# Substitutions in a nanobody against a T9SS sorting domain protein

The target was the T9SS type A sorting domain-containing protein from an Aerophobetes bacterium.

Target sequence: MRADLKVGLPAVAPALESLIVYPNPFKAAAGHSYITFEALTKEVTIRIFTLSGELVRKVELPFQYSWNWDLKNEQGEDVARGIYLYLVTNEAGEMRRGKIAVL

Starting nanobody, numbered sequentially like the target: EVQLVESGGGVVQPGGSLRLSCVASRILFRGSPMAWYRQTPGNQRDWLATILDDGEQFYADSVKGRFTVSRDNAKNTVYLQMNSLRPEDTALYYCRDLIDDYWGQGTLVTVSS

Backbone model:
Amino acid sequence: MRADLKVGLPAVAPALESLIVYPNPFKAAAGHSYITFEALTKEVTIRIFTLSGELVRKVELPFQYSWNWDLKNEQGEDVARGIYLYLVTNEAGEMRRGKIAVL
Amino acid sequence: EVQLVESGGGVVQPGGSLRLSCVASRILFRGSPMAWYRQTPGNQRDWLATILDDGEQFYADSVKGRFTVSRDNAKNTVYLQMNSLRPEDTALYYCRDLIDDYWGQGTLVTVSS
Repeated sequence: MRADLKVGLPAVAPALESLIVYPNPFKAAAGHSYITFEALTKEVTIRIFTLSGELVRKVELPFQYSWNWDLKNEQGEDVARGIYLYLVTNEAGEMRRGKIAVL
Repeated sequence: EVQLVESGGGVVQPGGSLRLSCVASRILFRGSPMAWYRQTPGNQRDWLATILDDGEQFYADSVKGRFTVSRDNAKNTVYLQMNSLRPEDTALYYCRDLIDDYWGQGTLVTVSS
């Protein structure tokens, strides 16, 4: 399925309702390299926190359908195994949140 | 602008219970995880519990089984029920909105005989 693969088209989702985040759980032992945030709208902010509320990663994406998190924090270090929270917001006022298990 | 106000602190004997409240002044950002922390003088804030908008709860090992976080979204309020209190629980207790990174002013809990 390649409906939005045309060169030069800004293929963002119309709303965050379709957001999917995978793989979950993330398993380095299974050969996973990234966690993908897919079906993003324009002007998205993605925040990733530990359960204790420490900010792990923040990115601002003006026009991107997807983003790959490489499992690194803001200092470029690999994150520890555990449960992480994600919050995806946009300038239209939508928000989606969830949790990710890193094994 | 969100302002968070904690209340329910006080003086209690060891083994006692207290219930803390955290009220958002106008709008709790919908879906924001909320968290409780405590702080003693000269130390960093310690995380205690996080609650998601669907009610899922996470706890630090130091309080698991004794503290329960809950929320009432209709009242823009998050609670921390504290049971089996110990002198080591004496601290200033804070709530926090993770989306906007707002903190309350804190409510003091003193556990002493």

Every structure and every change in binding described here came from computation, not from measurement.

1. Basically, Asp54Tyr in the binder's CDR2 pushed predicted binding sharply downward from the starting design. Asp54 had formed a salt bridge with target Arg97, whereas the tyrosine candidate could not be placed reliably on the target. Trading a compact negative charge for a bulky neutral ring probably removed an important attraction.

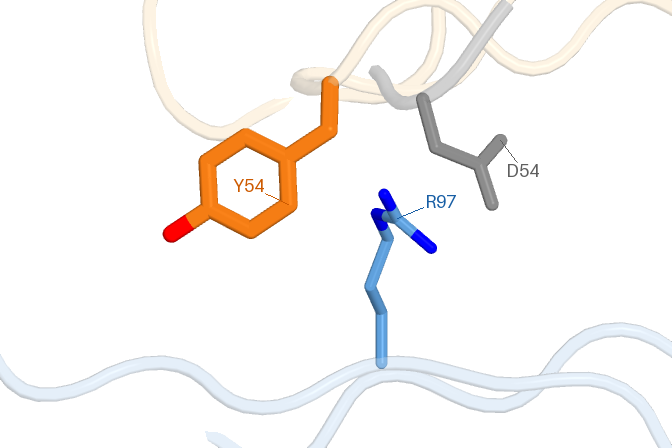
Asp54Tyr is shown with target Arg97, with the old side chain in gray, the new one in orange and the target in blue. The close-ups each come from a single predicted structure, whose polar contacts are dashed; a bond that most other predictions lack is treated as absent in the text.

2. The effect of Phe29Ile in CDR1 was unfavorable for predicted binding. Neither phenylalanine nor isoleucine touched the target consistently, so the contacts did not explain the loss. The starting design remained the current lead.

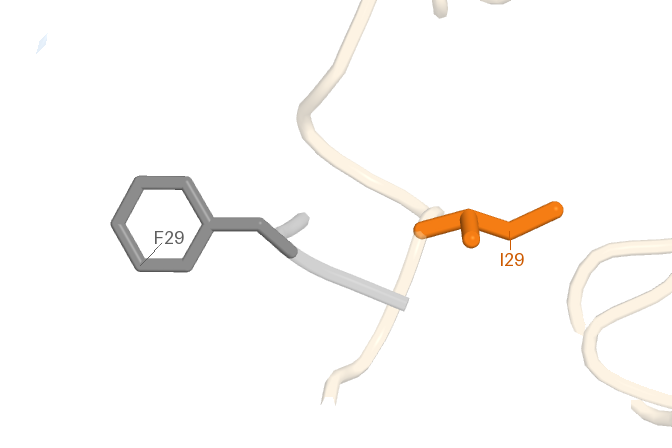
Phe29Ile is shown with the old binder laid onto the new pose, and no target residue near enough to draw.

3. Against the target, Asp53Met in CDR2 made for a worse binder in the prediction. Like its neighbor Asp54, Asp53 had formed a salt bridge with target Arg97. Methionine still lay against that arginine but could not pair with its charge, which suggested that contact alone was a poor replacement. Asp53 stayed.

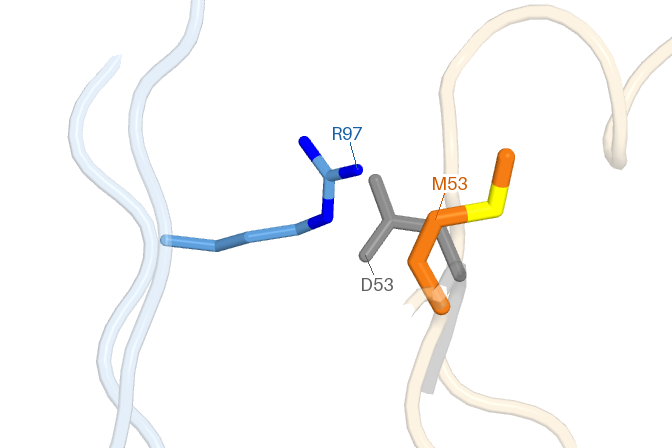
Asp53Met is shown with target Arg97.

4. Leu98Phe in CDR3 pushed predicted binding sharply upward. Leucine had rested against target Phe49 and Gly53; phenylalanine kept those contacts and also reached target Leu85. Glycine has no side chain and leaves the backbone exposed, so a broad, flat ring plausibly covered this patch more fully. The candidate became the current lead.

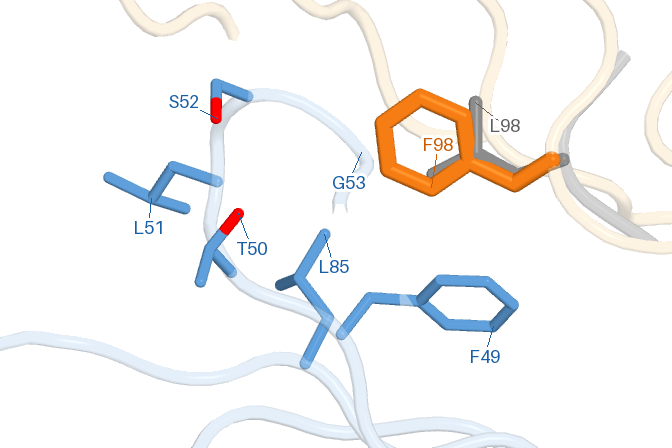
Leu98Phe is shown with target Phe49 to Gly53 and Leu85.

5. For Thr50Asn in CDR2, the predicted effect on binding was strongly unfavorable. Both threonine and asparagine made a hydrogen bond to the backbone of target Leu51, so the contacts offered no explanation. Asparagine may have fitted the available space less well than the shorter, branched threonine, which was retained.

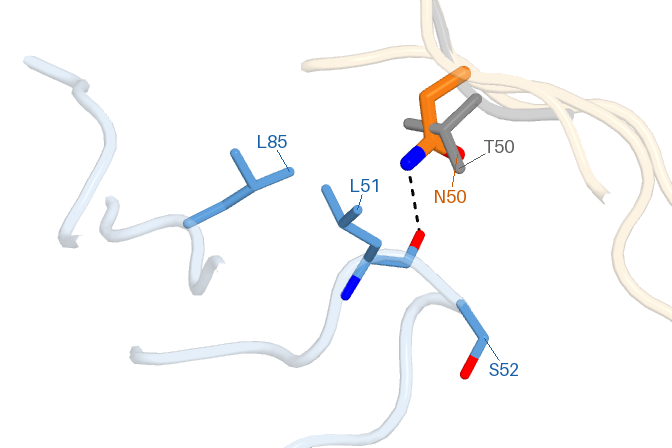
Thr50Asn is shown with target Leu51, Ser52 and Leu85.

6. Phe58Trp in CDR2 made for a better predicted binder. Phenylalanine had leaned on target Leu51, and the larger tryptophan spanned both Leu51 and Leu85. Binder Phe98 lost its own contact with Leu85, but the wider ring system apparently covered these hydrophobic residues well enough to give a net gain. The current lead now carried Phe98 and Trp58.

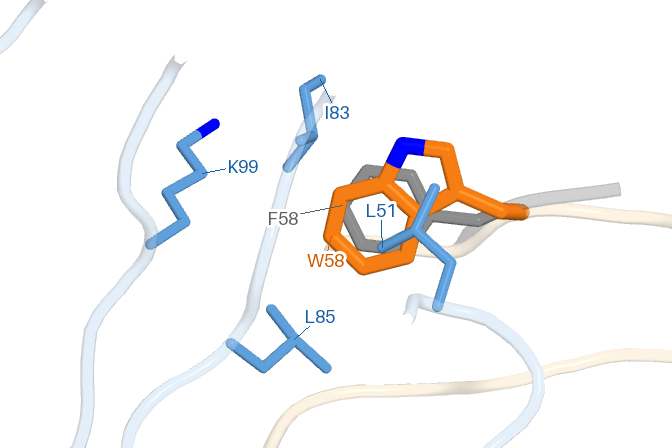
Phe58Trp is shown with target Leu51, Ile83, Leu85 and Lys99.

7. Phe98Arg in CDR3 drove predicted binding far below that of the current lead. The phenylalanine had covered target Phe49 and Gly53, and with arginine the model found no dependable binding arrangement. A flexible, charged side chain was probably ill suited to this largely nonpolar patch, since burying a charge without a partner is costly.

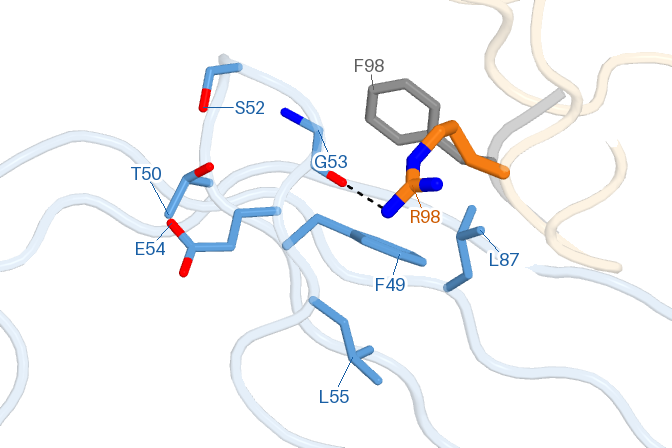
Phe98Arg is shown with nearby target residues, including Phe49, Gly53 and Leu87.

8. Thr50Ser in CDR2 was unfavorable for predicted binding. Serine kept the hydrogen bond to the backbone of target Leu51, but the surrounding contacts shifted. Binder Trp58 gained a hydrogen bond to that backbone, and Phe98 regained target Leu85. Meanwhile, binder Trp47, Glu56 and Arg96 stopped packing against target Leu51, Lys99 and Gly53, respectively. Serine lacks threonine's methyl group, which may have helped seat this region. Thr50 stayed.

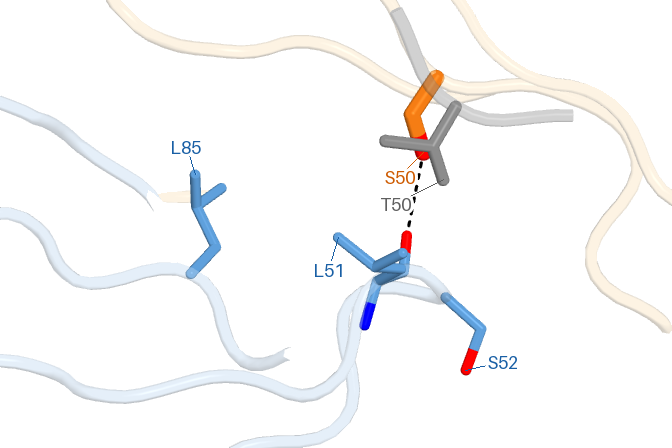
Thr50Ser is shown with target Leu51, Ser52 and Leu85.

9. Phe29Ile, now tested alongside Phe98 and Trp58, made for a much worse predicted binder than the current lead. Again, neither side chain had a lasting contact with the target, and the return of binder Phe98 to target Leu85 did not account for a loss. Phe29, which was kept, might have supported the shape of CDR1.

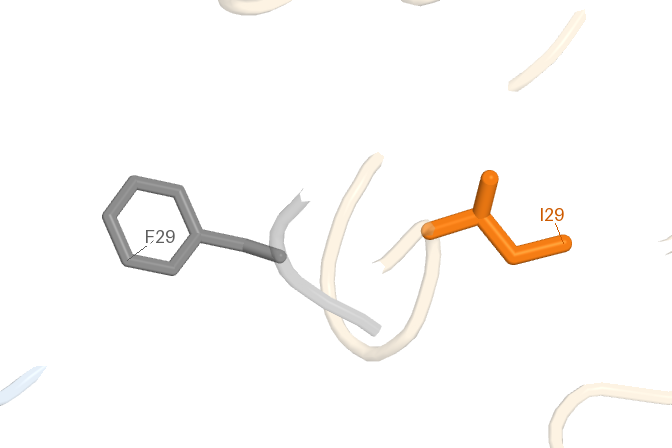
Phe29Ile is shown with the old binder laid onto the new pose, where no target residue is close enough to appear.

10. Basically, Pro33Ile in CDR1 moved predicted binding upward. Isoleucine touched the same target residues as proline, Leu85 and Leu87, while neighboring binder Ser32 gained a contact with target Arg97. The branched hydrophobic side chain may have fitted the leucines more closely, or removing proline's backbone constraint may have let the loop settle. Ile33 joined Trp58 and Phe98 in the current lead.

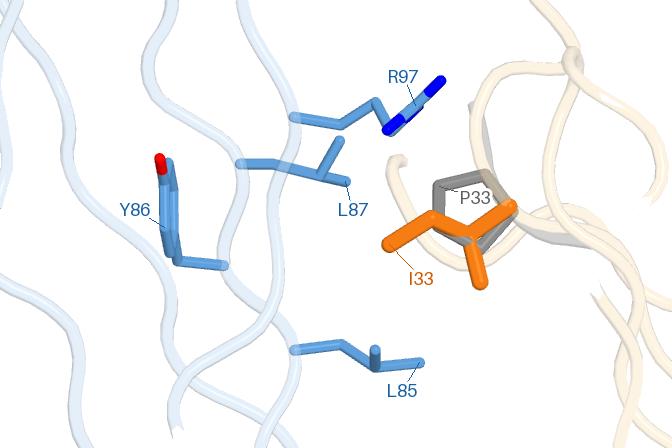
Pro33Ile is shown with target Leu85, Tyr86, Leu87 and Arg97.

11. The effect of Thr50Phe in CDR2 on predicted binding was highly unfavorable. Threonine had supplied a hydrogen bond to the backbone of target Leu51, and the phenylalanine candidate had no reliably modelled complex. Its ring could not replace the hydroxyl group and was probably too large for the site.

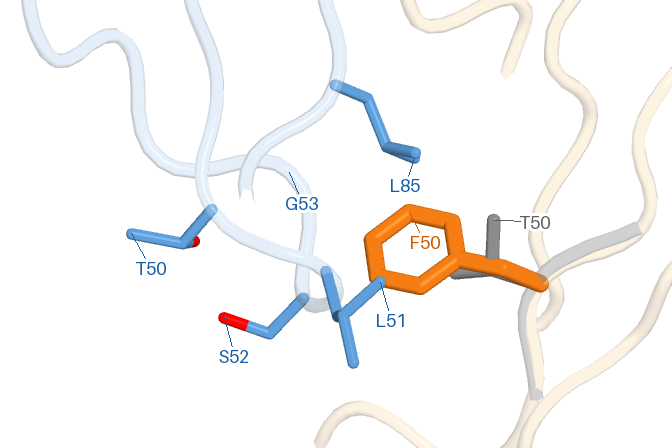
Thr50Phe is shown laid onto the earlier design's pose, with target Thr50 to Gly53 and Leu85.

12. Phe98Leu, which restored the original CDR3 residue, made for a far worse predicted binder. Leucine still met target Phe49 and Gly53, and binder Trp58 gained a hydrogen bond to the backbone of target Leu51. However, binder Ser32, Ile33 and Leu52 lost their contacts with target Arg97, Leu87 and Leu85, respectively. The aromatic ring therefore seemed to help seat the other loops as well as its own, and it was kept.

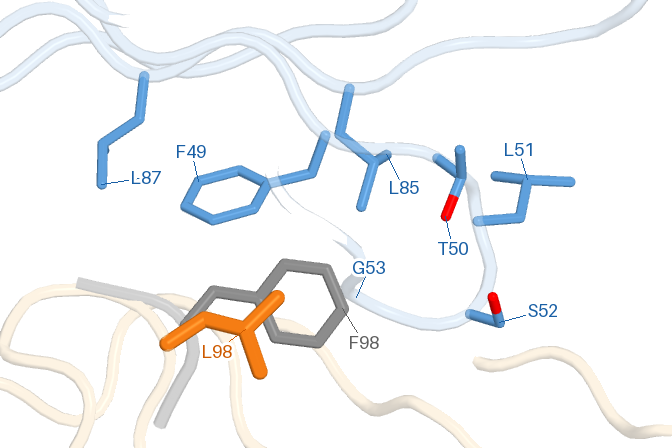
Phe98Leu is shown with target Phe49 to Gly53, Leu85 and Leu87.

13. Arg96Gln in CDR3 sent predicted binding steeply downward. Arginine had lain against target Gly53 and hydrogen-bonded to its backbone, whereas glutamine made no persistent contact. Binder Arg30 also lost its contact with target Met95, and Ser32 its contact with target Arg97. Glutamine can donate hydrogen bonds, but it probably lacked the reach needed here.

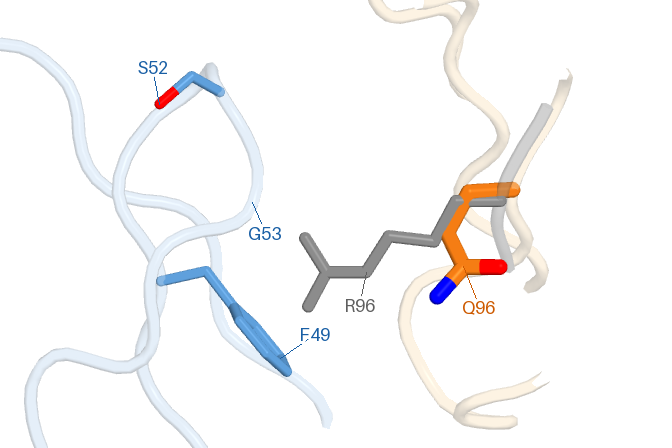
Arg96Gln is shown with target Phe49, Ser52 and Gly53.

14. Ile99Val in CDR3 was roughly neutral for predicted binding. In the current lead, isoleucine touched target Arg47, Leu87, Thr89 and Met95. The shorter valine kept Leu87 and Met95 and gave up the other packing, while the binder backbone at positions 98 and 99 formed hydrogen bonds to Arg47. Binder Ser32 also reached target Met95, and Trp58 reached target Ile83. The gains and losses appeared to balance, and Ile99 stayed.

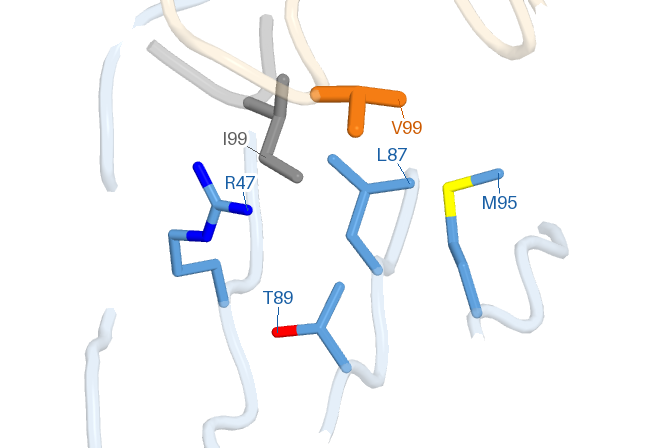
Ile99Val is shown with target Arg47, Leu87, Thr89 and Met95.

15. Against the target, Leu52Phe in CDR2 made for a much poorer binder in the prediction. Leucine had nestled against target Leu85 and Arg97, but with phenylalanine the placement of the nanobody became uncertain. The same exchange had helped at position 98; here the rigid ring probably crowded a space that leucine already filled.

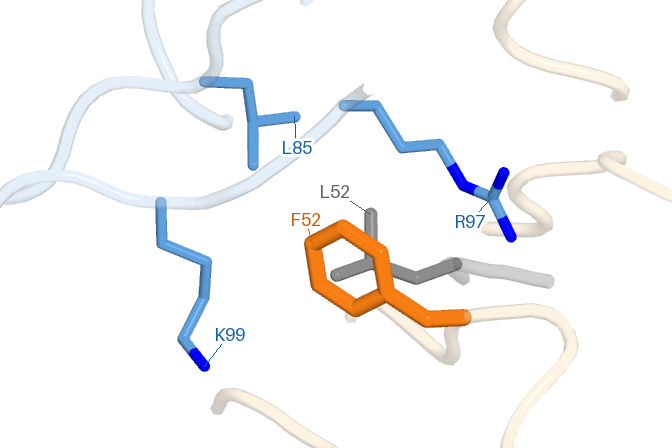
Leu52Phe is shown with target Leu85, Arg97 and Lys99.

16. Thr50Gln in CDR2 pushed predicted binding a long way down. In place of threonine's hydrogen bond to the backbone of target Leu51, there was no trustworthy complex to inspect. Taken with asparagine, serine and phenylalanine, this result suggested that polarity alone was insufficient and that threonine's particular size and shape mattered.

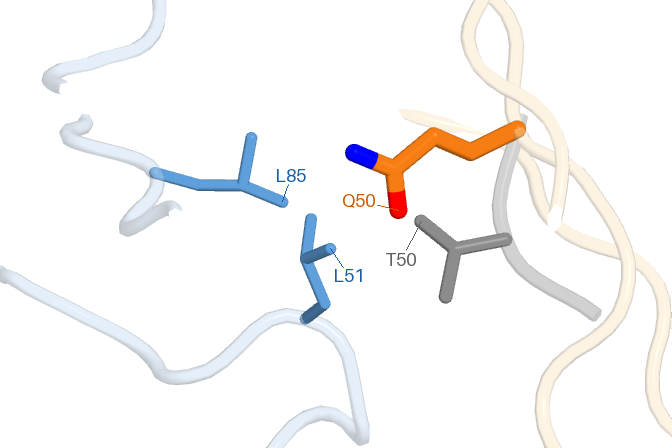
Thr50Gln is shown with target Leu51 and Leu85.

17. For Trp58Asp in CDR2, the predicted effect was strongly unfavorable. Tryptophan in the current lead lay against target Leu51, Leu85 and Lys99. Aspartate still touched Leu51 and formed a salt bridge with Lys99, but it lost Leu85, and binder Ile33 lost target Leu87. The new charge pair apparently could not repay the lost hydrophobic coverage, so Trp58 stayed.

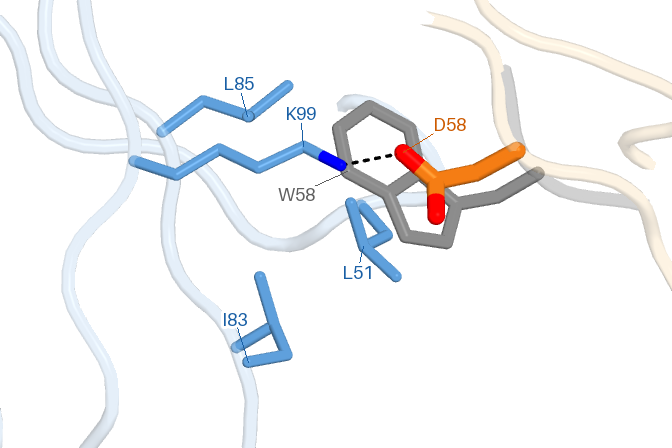
Trp58Asp is shown with target Leu51, Ile83, Leu85 and Lys99.

18. Arg30Met in CDR1 made for a weaker predicted binder. Arginine had hydrogen-bonded to the backbone of target Gly93 and rested against target Met95. Methionine, whose side chain cannot donate that bond, only grazed Met95. The polar tip of arginine probably held the rest of the side chain in place, and Arg30 was retained.

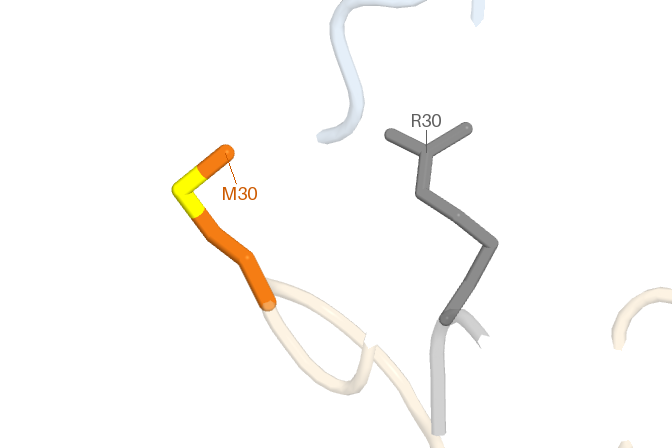
Arg30Met is shown with the old binder laid onto the new pose, and no target residue within drawing range.

19. Basically, Arg96Thr in CDR3 pushed predicted binding sharply downward. Threonine lost arginine's packing and backbone hydrogen bond at target Gly53 and found no stable partner. Binder Arg30 and Ile99 both lost target Met95, although Phe29 and Ser32 gained it and Phe29 also reached target Gly93. As with glutamine, a shorter, neutral side chain seemed unable to anchor this position.

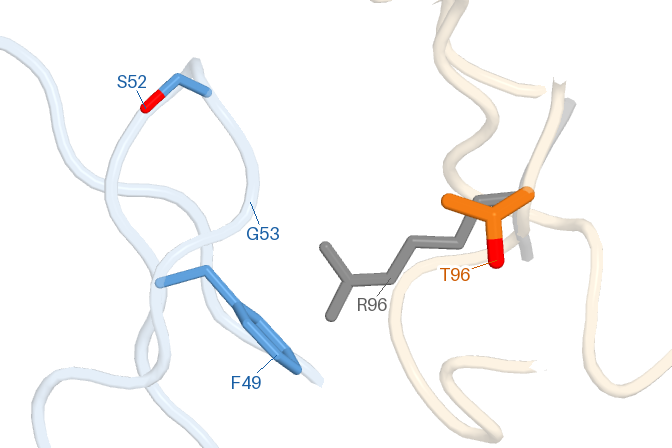
Arg96Thr is shown with target Phe49, Ser52 and Gly53.

The best design overall was candidate 10, which carried Pro33Ile, Phe58Trp and Leu98Phe. It was predicted to bind far better than the starting nanobody, and its interface was modelled with confidence.

Final sequence: EVQLVESGGGVVQPGGSLRLSCVASRILFRGSIMAWYRQTPGNQRDWLATILDDGEQWYADSVKGRFTVSRDNAKNTVYLQMNSLRPEDTALYYCRDFIDDYWGQGTLVTVSS

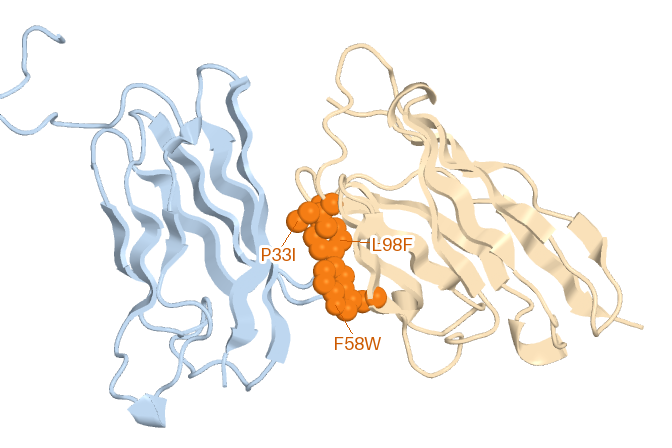
The final complex is shown with the target in pale blue, the binder in pale orange and the side chains that differ from the start as orange spheres.

The predictions favored hydrophobic coverage of the target's strands and adjoining loop, with each side chain sized to its site. That meant phenylalanine at binder position 98 over target Phe49 and Gly53, tryptophan at 58 across target Leu51 and Leu85, and isoleucine at 33 against target Leu85 and Leu87. Leucine was preferred to phenylalanine at binder position 52, while either isoleucine or valine served at 99, near target Leu87 and Met95.

Around this core, the predictions favored specific polar partners. Binder Thr50 and Arg96 bonded to the target backbone at Leu51 and Gly53, and binder Arg30 to the backbone at Gly93. Framework residues Tyr37 and Trp47 also bonded to the target's Leu51–Ser52 stretch, though neither was varied. Binder Asp53 and Asp54 paired with target Arg97, and the untested Glu56 paired with target Lys99.

The predictions argued against placing charge at binder positions 58 or 98, removing it at 53 or 54, shortening the arginines at 30 or 96, and adding bulk at 50 or 52. Even serine fell short of threonine at 50, and Phe29 was worth keeping despite having no consistent contact with the target.